Engineer: The target is nicotinamide N-methyltransferase from leotiomyceta, possibly just one domain of it.

Target sequence: MDQGKTMFELGAGAGLPSLVCAIKGAKTVVVTDYPDLDLIANLRYNATAWEELIRASSPFPCSLRVEGYLWGADPANVLSHLESPEEGFDVLILADVIYNHPQHHNLIASVQKTLKKSRDAAAFVVFTPYQPWLLDKIAAFFPKAESSGFQVTKLFEKVLDKLLFEEDPGDETLRRTVFGYELRWKQEELES

Starting minibinder: MTFEEAKKEILEIFKKLGIEEAGEKLFKKADKKVLDNIYNSYVDEGKYKFAMFIELLEKRFKR

The two are predicted to dock like this:
Amino acid sequence: MDQGKTMFELGAGAGLPSLVCAIKGAKTVVVTDYPDLDLIANLRYNATAWEELIRASSPFPCSLRVEGYLWGADPANVLSHLESPEEGFDVLILADVIYNHPQHHNLIASVQKTLKKSRDAAAFVVFTPYQPWLLDKIAAFFPKAESSGFQVTKLFEKVLDKLLFEEDPGDETLRRTVFGYELRWKQEELES
Amino acid sequence: MTFEEAKKEILEIFKKLGIEEAGEKLFKKADKKVLDNIYNSYVDEGKYKFAMFIELLEKRFKR
Repeated sequence: MDQGKTMFELGAGAGLPSLVCAIKGAKTVVVTDYPDLDLIANLRYNATAWEELIRASSPFPCSLRVEGYLWGADPANVLSHLESPEEGFDVLILADVIYNHPQHHNLIASVQKTLKKSRDAAAFVVFTPYQPWLLDKIAAFFPKAESSGFQVTKLFEKVLDKLLFEEDPGDETLRRTVFGYELRWKQEELES
Repeated sequence: MTFEEAKKEILEIFKKLGIEEAGEKLFKKADKKVLDNIYNSYVDEGKYKFAMFIELLEKRFKR
């Protein structure tokens, strides 16, 4: 099944989720991280190495692009990779980024600036509370998103068999629990 | 966690997604710098991020 969707990953790290999306039929994937020159050069190096895999996956291979992007900033360089930059992306990926609770307002601003105003567009937020004592601060992302024009839906909560960091302090079950949420534009935002 | 353990875990995920061949090519053809980047990201921060994204794909988009 050809996905044909446009996707934007914020805070990508090595960009494995974006590679998977590109192989599985996304039309365009823009992979971003903090706009440090060494980080972005490293991401570009990875993306270049992946081009052969992506090309072999489909006769109409995904366009995989790398950009530096500071959360909350003007996303023109990210949007420029779309055929219709004014529309925004079909899918946003916010994987393991909301632990940085002082940046929640900037992350939400980025979603507002880049998520296509369509019933079919969504931002996906996935995280593990590595510091379980901060869970309330981390989870405050979601009421802030609701106040900013989004409907928030919890998709899943899954306890994994092993801890990511076995020696870290705090509630062991939470540190191995993965949460998944979806943000969509509220209906009233789509009617403007 | 060793590099070989992380590689096995990543390849099993690719297998579940139906893209095992792409995963095998990734590990066979990527140079040390790319492999180190994948390993460090997976071990340090990305293990749950990647597993979580897989759950999202399975539940939301169908494979």

Analyst: All structures and binding effects here are computed from modelled interfaces, not measured.

Engineer: Binder K47, in helix 4, rests against target L164. Does K47R send binding up, down or flat?

Analyst: Flat, by prediction. Arginine keeps the charge but only grazes target K162 and L164. The parent stays.

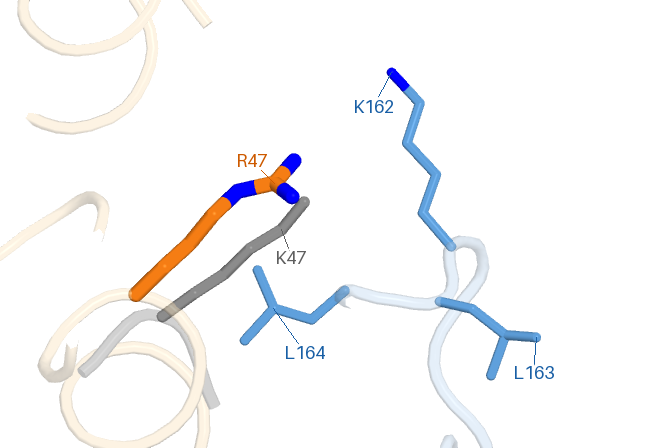
Binder K47R near target K162, L163 and L164, with the old side chain gray, the new one orange and target residues blue. The close-ups each come from a single predicted structure, whose polar contacts are dashed; the text goes by what most predictions agree on, which may be fewer bonds.

Engineer: Binder L17 makes a backbone hydrogen bond to target K24, A22 touches target I23, and V34 meets target Y45 and A49. Do L17R, A22P and V34I together cost us anything?

Analyst: Yes, predicted binding falls sharply, so we keep the parent. No reliable pose emerges to explain it. Proline may disrupt helix 2, but no substitution is isolated.

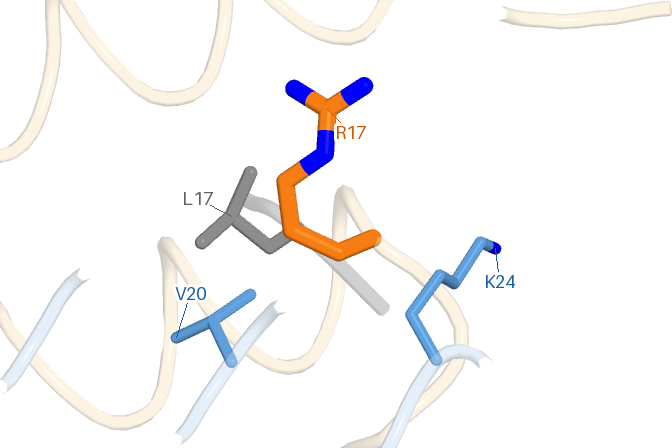
Binder L17R with target V20 and K24.

Engineer: Suppose someone swaps in A30Q, K33R and K49T. Binder A30, in a loop, has no stable contact, K33 lies on target Y45, and K49 touches target A95 and hydrogen-bonds to the backbone of G11 and A12. An upgrade?

Analyst: Yes, a predicted upgrade, and the new parent. The pose shifts. Q30 hydrogen-bonds to the backbone of target A49, and R33 to target N42. T49 sits against target A95, D96 and V126, hydrogen-bonding to D96 and T128. A short hydroxyl side chain plausibly suits that partly polar site, though the credit is shared.

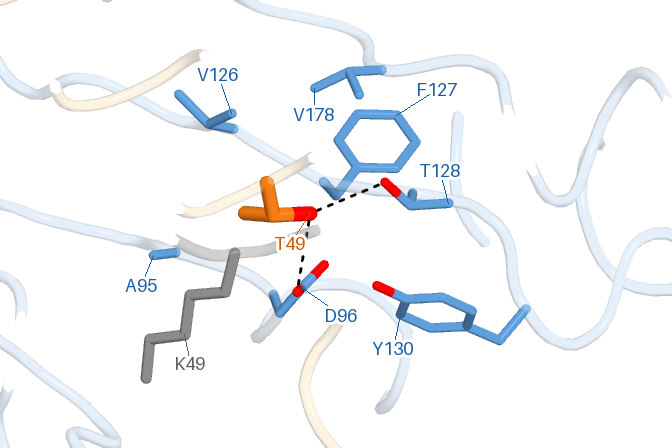
Binder K49T with target A95, D96, V126 and T128.

Engineer: Binder loop residue E45 has a backbone hydrogen bond with target Y130. If I introduce E45Q, does binding go down?

Analyst: No, it holds steady in the prediction. The bond survives, presumably because it doesn't need the charge. The parent is unchanged.

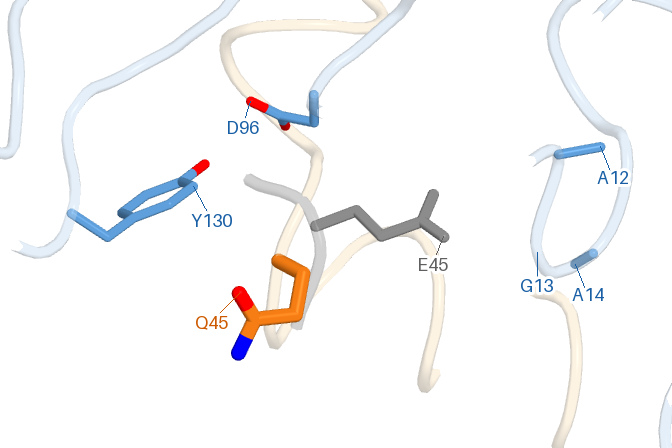
Binder E45Q near target D96 and Y130.

Engineer: Binder K25 touches target L53, and K47 now has no lasting partner. R60 lies on target F124 and forms a salt bridge with E182, near the positive R184. Is binding impaired by K25L, K47R and R60E?

Analyst: No, it's predicted to be preserved, and the parent stays. L25 keeps target L53, and R47 hydrogen-bonds to the backbone of target L164. E60 keeps target F124 but sits near the negative E182, so gains and losses may cancel.

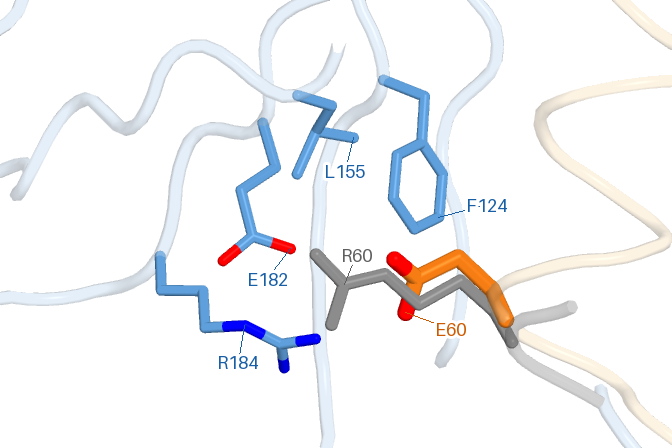
Binder R60E with target F124, E182 and R184.

Engineer: Next come E45Q, K47R, F53L and E58D. Binder E45 bonds to target Y130, K47 is free, F53 contacts target P17, I93 and V126, and E58 pairs with target K24. Improvement or regression?

Analyst: A predicted improvement, and all are carried forward. L53 keeps the same hydrophobic partners, D58 keeps the salt bridge, Q45 adds packing on target Y130, and R47 brushes it. Binder I54 now reaches target P17. The smaller leucine may let helix 4 settle better, but this variant can't show that.

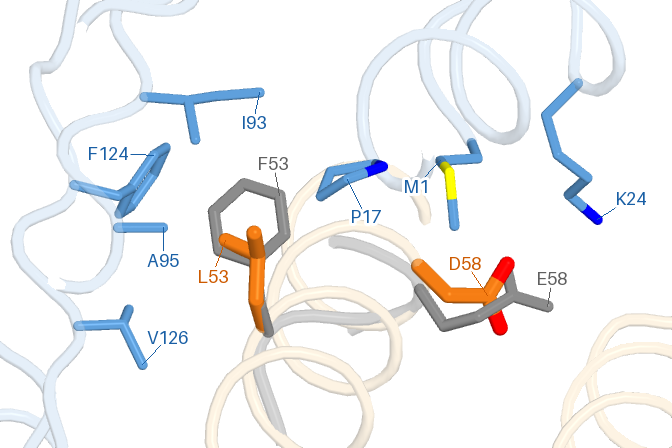
Binder F53L and E58D with target P17, K24, I93 and V126.

Engineer: Binder F50 sits against target L16, P17 and V20. Up, down or flat for F50H?

Analyst: Down, in the model. Histidine holds no stable contact, and binder M52, L53 and L57 lose their hold on target L160, V126 and F124, respectively. A polar ring probably suits this hydrophobic patch poorly. F50 stays.

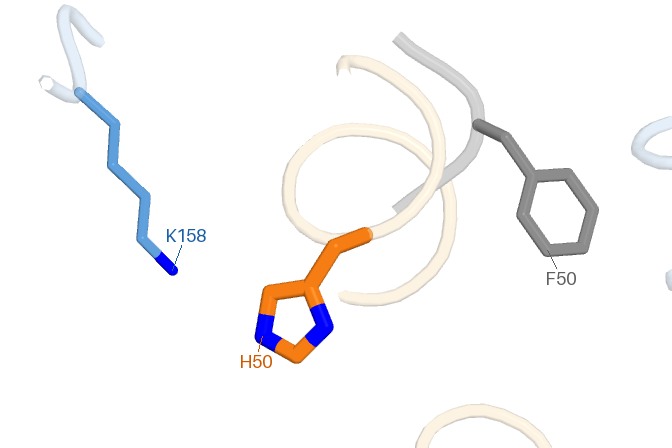
Binder F50H with target K158, the old binder overlaid on the new pose.

Engineer: Binder K25 touches target L53, K28 has no regular partner, and R60 still sits by target F124, E182 and R184. Do K25L, K28E and R60E cost us binding?

Analyst: No, predicted binding rises, making this the parent. L25 and E60 keep the packing, while E28 stays free. Binder F61 moves from target K5 and V91 to C21 and K24, and T49 loses target A95. K25L and R60E were in a neutral variant earlier, so K28E or the changed parent may matter. The contacts don't settle it.

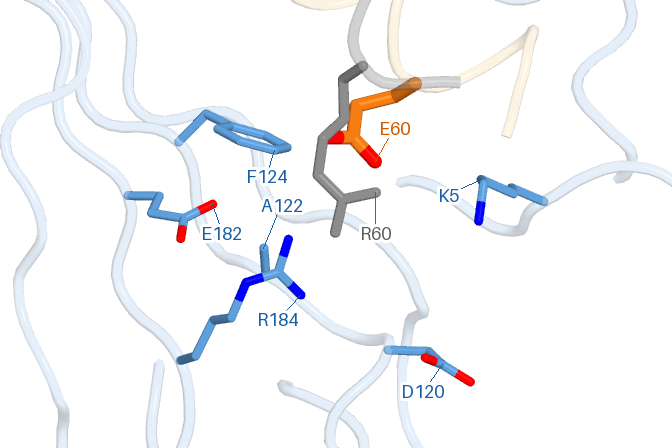
Binder R60E near target F124, E182 and R184.

Engineer: Binder K32, in helix 3, makes no consistent contact. Would K32E be an upgrade?

Analyst: No, more of a wash in the prediction. Glutamate finds no partner either, which likely explains why reversing the charge matters little. We keep K32.

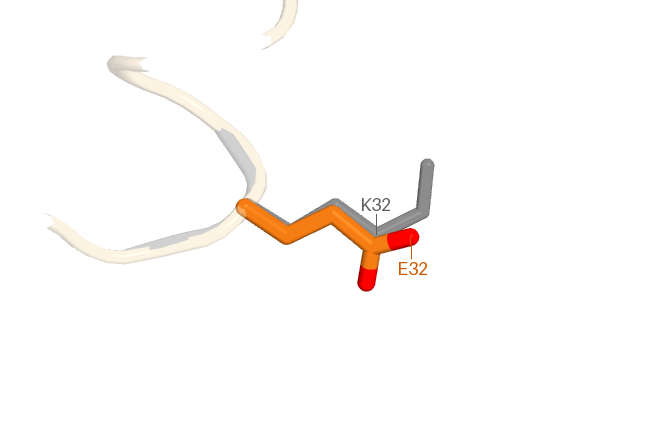
Binder K32E, with no target residue close enough to draw.

Engineer: Binder D44, in the same helix, also lacks a partner. Does binding drop with D44Q?

Analyst: No, it's expected to hold steady. Glutamine doesn't engage the target either, and the parent stands.

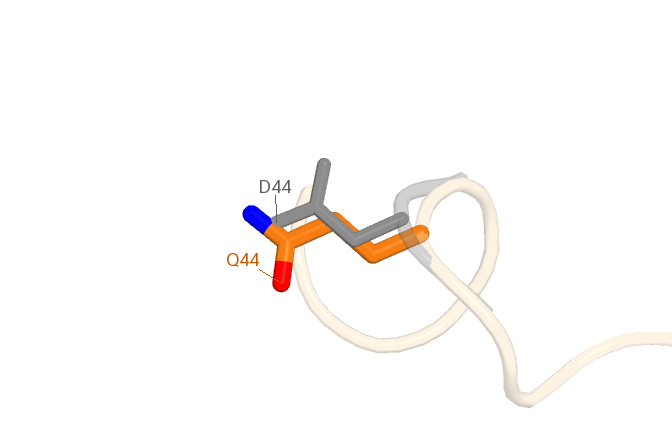
Binder D44Q, with no target residue in drawing range.

Engineer: Binder K16 is free, A22 touches target I23, and N37 hydrogen-bonds to target N46. Is binding impaired by K16R, A22G and N37Q?

Analyst: Yes, the model has it impaired, so we drop them. R16 stays free, and Q37 keeps the bond while touching target N42. G22 loses target I23 and only skims L53. The missing methyl and glycine's flexibility in a helix are plausible causes, though not isolated.

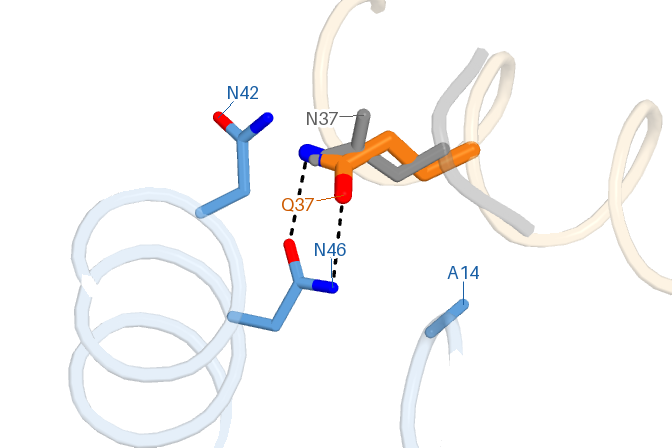
Binder N37Q with target A14, N42 and N46.

Engineer: Binder K29, in helix 2, has no firm contact in this parent. Is K29T an improvement or a regression?

Analyst: Neither; it's predicted to be on par, and isn't kept. Threonine has no partner. Elsewhere, binder K8 reaches target F165 and E9 reaches L164, without evident benefit.

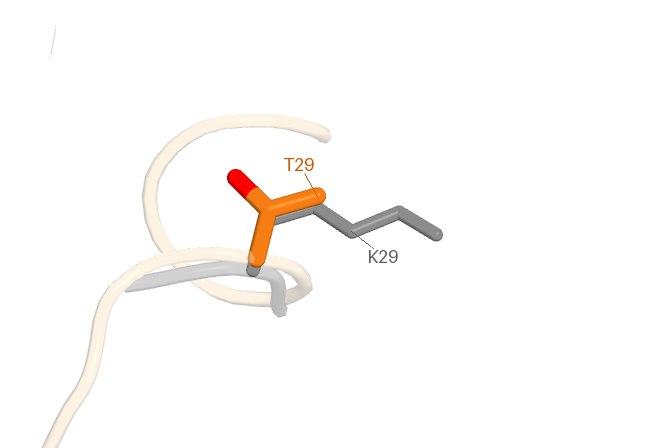
Binder K29T, with no target residue near enough to show.

Engineer: Binder N37 bonds to target N46, L53 contacts target P17, I93 and V126, and E60 lies on target F124. Up, down or flat for N37A, L53K and E60R?

Analyst: Far down, by prediction, with no dependable pose. The parent stays. Burying lysine among hydrophobic residues is my main suspect, though losing the N37 hydrogen bond or reversing the charge at 60 could contribute.

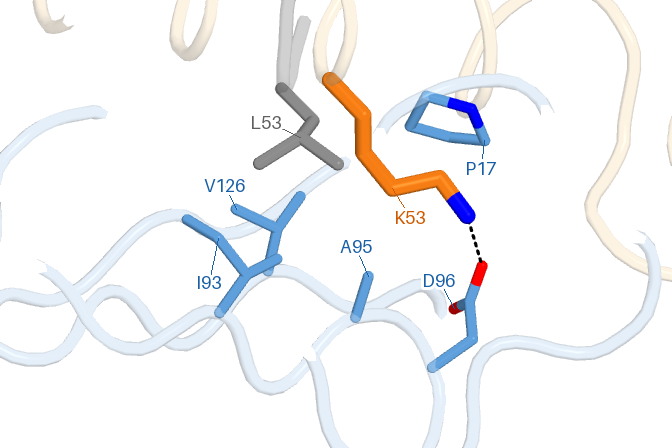
Binder L53K with target P17, I93 and V126.

Engineer: Now E9D, T49F, L56F and F61D. Binder E9 touches target F165, T49 bonds to target D96 and T128, L56 meets target F124 and L155, and F61 contacts target M7, C21, K24 and A26. Is there a cost?

Analyst: Yes, a large predicted loss, so none is kept. D9 and D61 hold no contacts. F56 adds target F156, and F49 packs against target A95, D96, V126 and F127 without threonine's hydrogen bonds. Binder F50, L53 and I54 all lose packing. Extra bulk may displace helix 4, and aspartate probably suits the largely nonpolar site at 61 poorly.

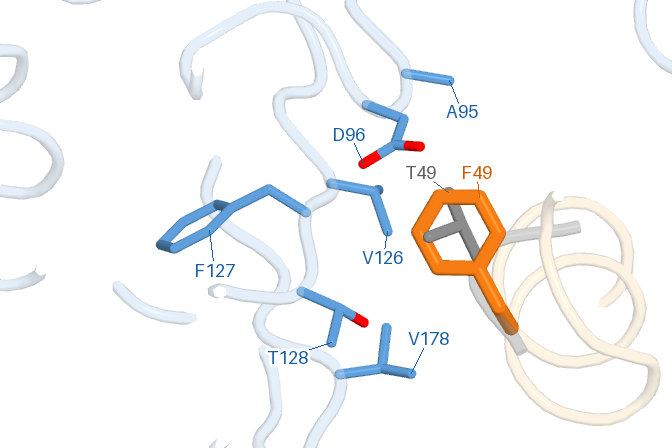
Binder T49F with target A95, D96, V126, F127 and T128.

Engineer: Suppose we try Q30N, Q45E, T49A and F61L. Binder Q30 bonds to the backbone of target A49, Q45 touches target Y130, and T49 and F61 sit as just described. An upgrade?

Analyst: No, a predicted wash, leaving the parent in place. N30 and binder A49 lose the hydrogen bonds and only graze the target. E45 makes a backbone bond with target Y130, and L61 keeps phenylalanine's partners. Opposing effects may be cancelling.

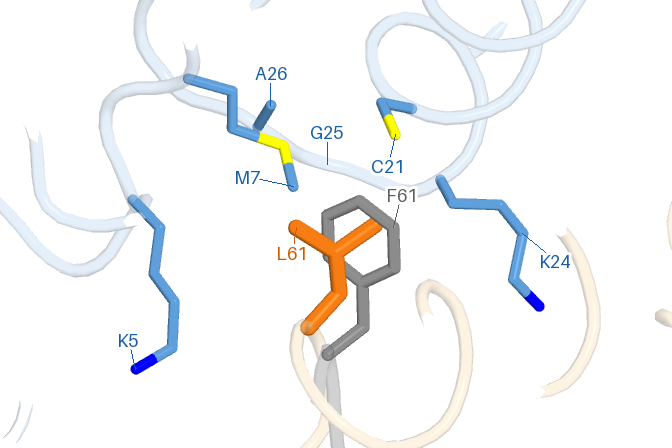
Binder F61L with target M7, C21, K24 and A26.

Engineer: Binder V34 contacts target Y45, N46 and W50, Y48 meets target L160 and R176, and R63 sits near the like-charged target R184. With V34K, Y48M and R63E, does binding go down?

Analyst: Yes, it drops steeply in the prediction, and we keep the parent. K34 touches only target A49, M48 loses target R176, and E63 finds no partner. Binder Q30 and D31 also let go of target A49 and Y45. Lysine at an aromatic patch may unseat that loop, but the lost tyrosine could matter too.

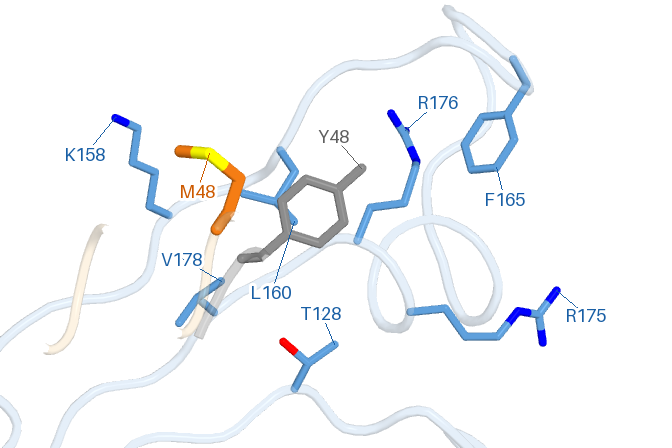
Binder Y48M with target L160, R176 and V178.

Engineer: Binder F61 still contacts target M7, C21, K24 and A26. Is binding impaired by F61L alone?

Analyst: Not at all; it's predicted to be enhanced, and we carry it forward. Leucine keeps those partners, while binder E9 gains packing and a backbone hydrogen bond with target L164, and R47 reaches target L163. Leucine may simply fit better, though the local contacts don't explain the gain. Its companions in the earlier variant may have masked the benefit.

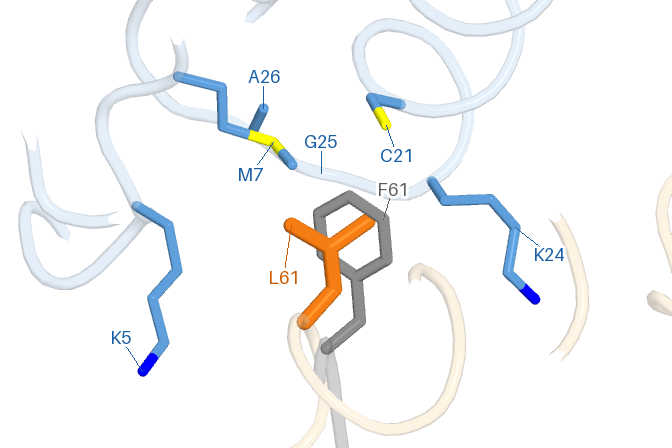
Binder F61L alone, with target M7, C21, K24 and A26.

Engineer: Which design is best overall?

Analyst: This F61L variant, predicted to bind far better than the start, with a confidently modelled interface. It also carries K25L, K28E, A30Q, K33R, E45Q, K47R, K49T, F53L, E58D and R60E.

Final sequence: MTFEEAKKEILEIFKKLGIEEAGELLFEKQDKRVLDNIYNSYVDQGRYTFAMLIELLDKELKR

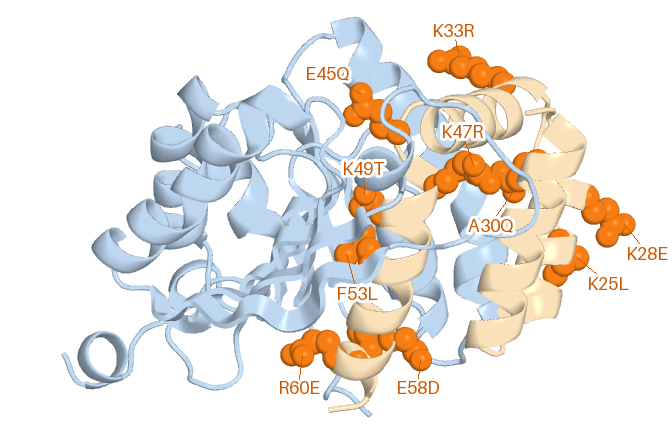
The final complex, with the target pale blue, the binder pale orange and side chains that differ from the start as orange spheres.

Engineer: So what does this target want from a binder?

Analyst: The predictions favor a hydrophobic face on helix 4: binder F50 against target L16, P17 and V20, L53 against target P17, I93 and V126, and L56 against target F124. At 61, by target M7 and C21, they prefer leucine to phenylalanine.

The best design also has a small hydrogen-bonding residue at 49 for target D96 and T128, tyrosine at 48 for target L160 and R176, and an acid at 58 for target K24. Binder Q30, R33 and N37 hydrogen-bond to the target helix bearing N42, N46 and A49, while V34 packs against its Y45 and W50.

The predictions disfavor histidine at 50. Less certainly, since these came in groups, they argue against charges at 17, 34, 53 and 61, aromatic bulk at 49, and proline or glycine at 22. Single substitutions at the noncontacting positions 29, 32 and 44 make little predicted difference.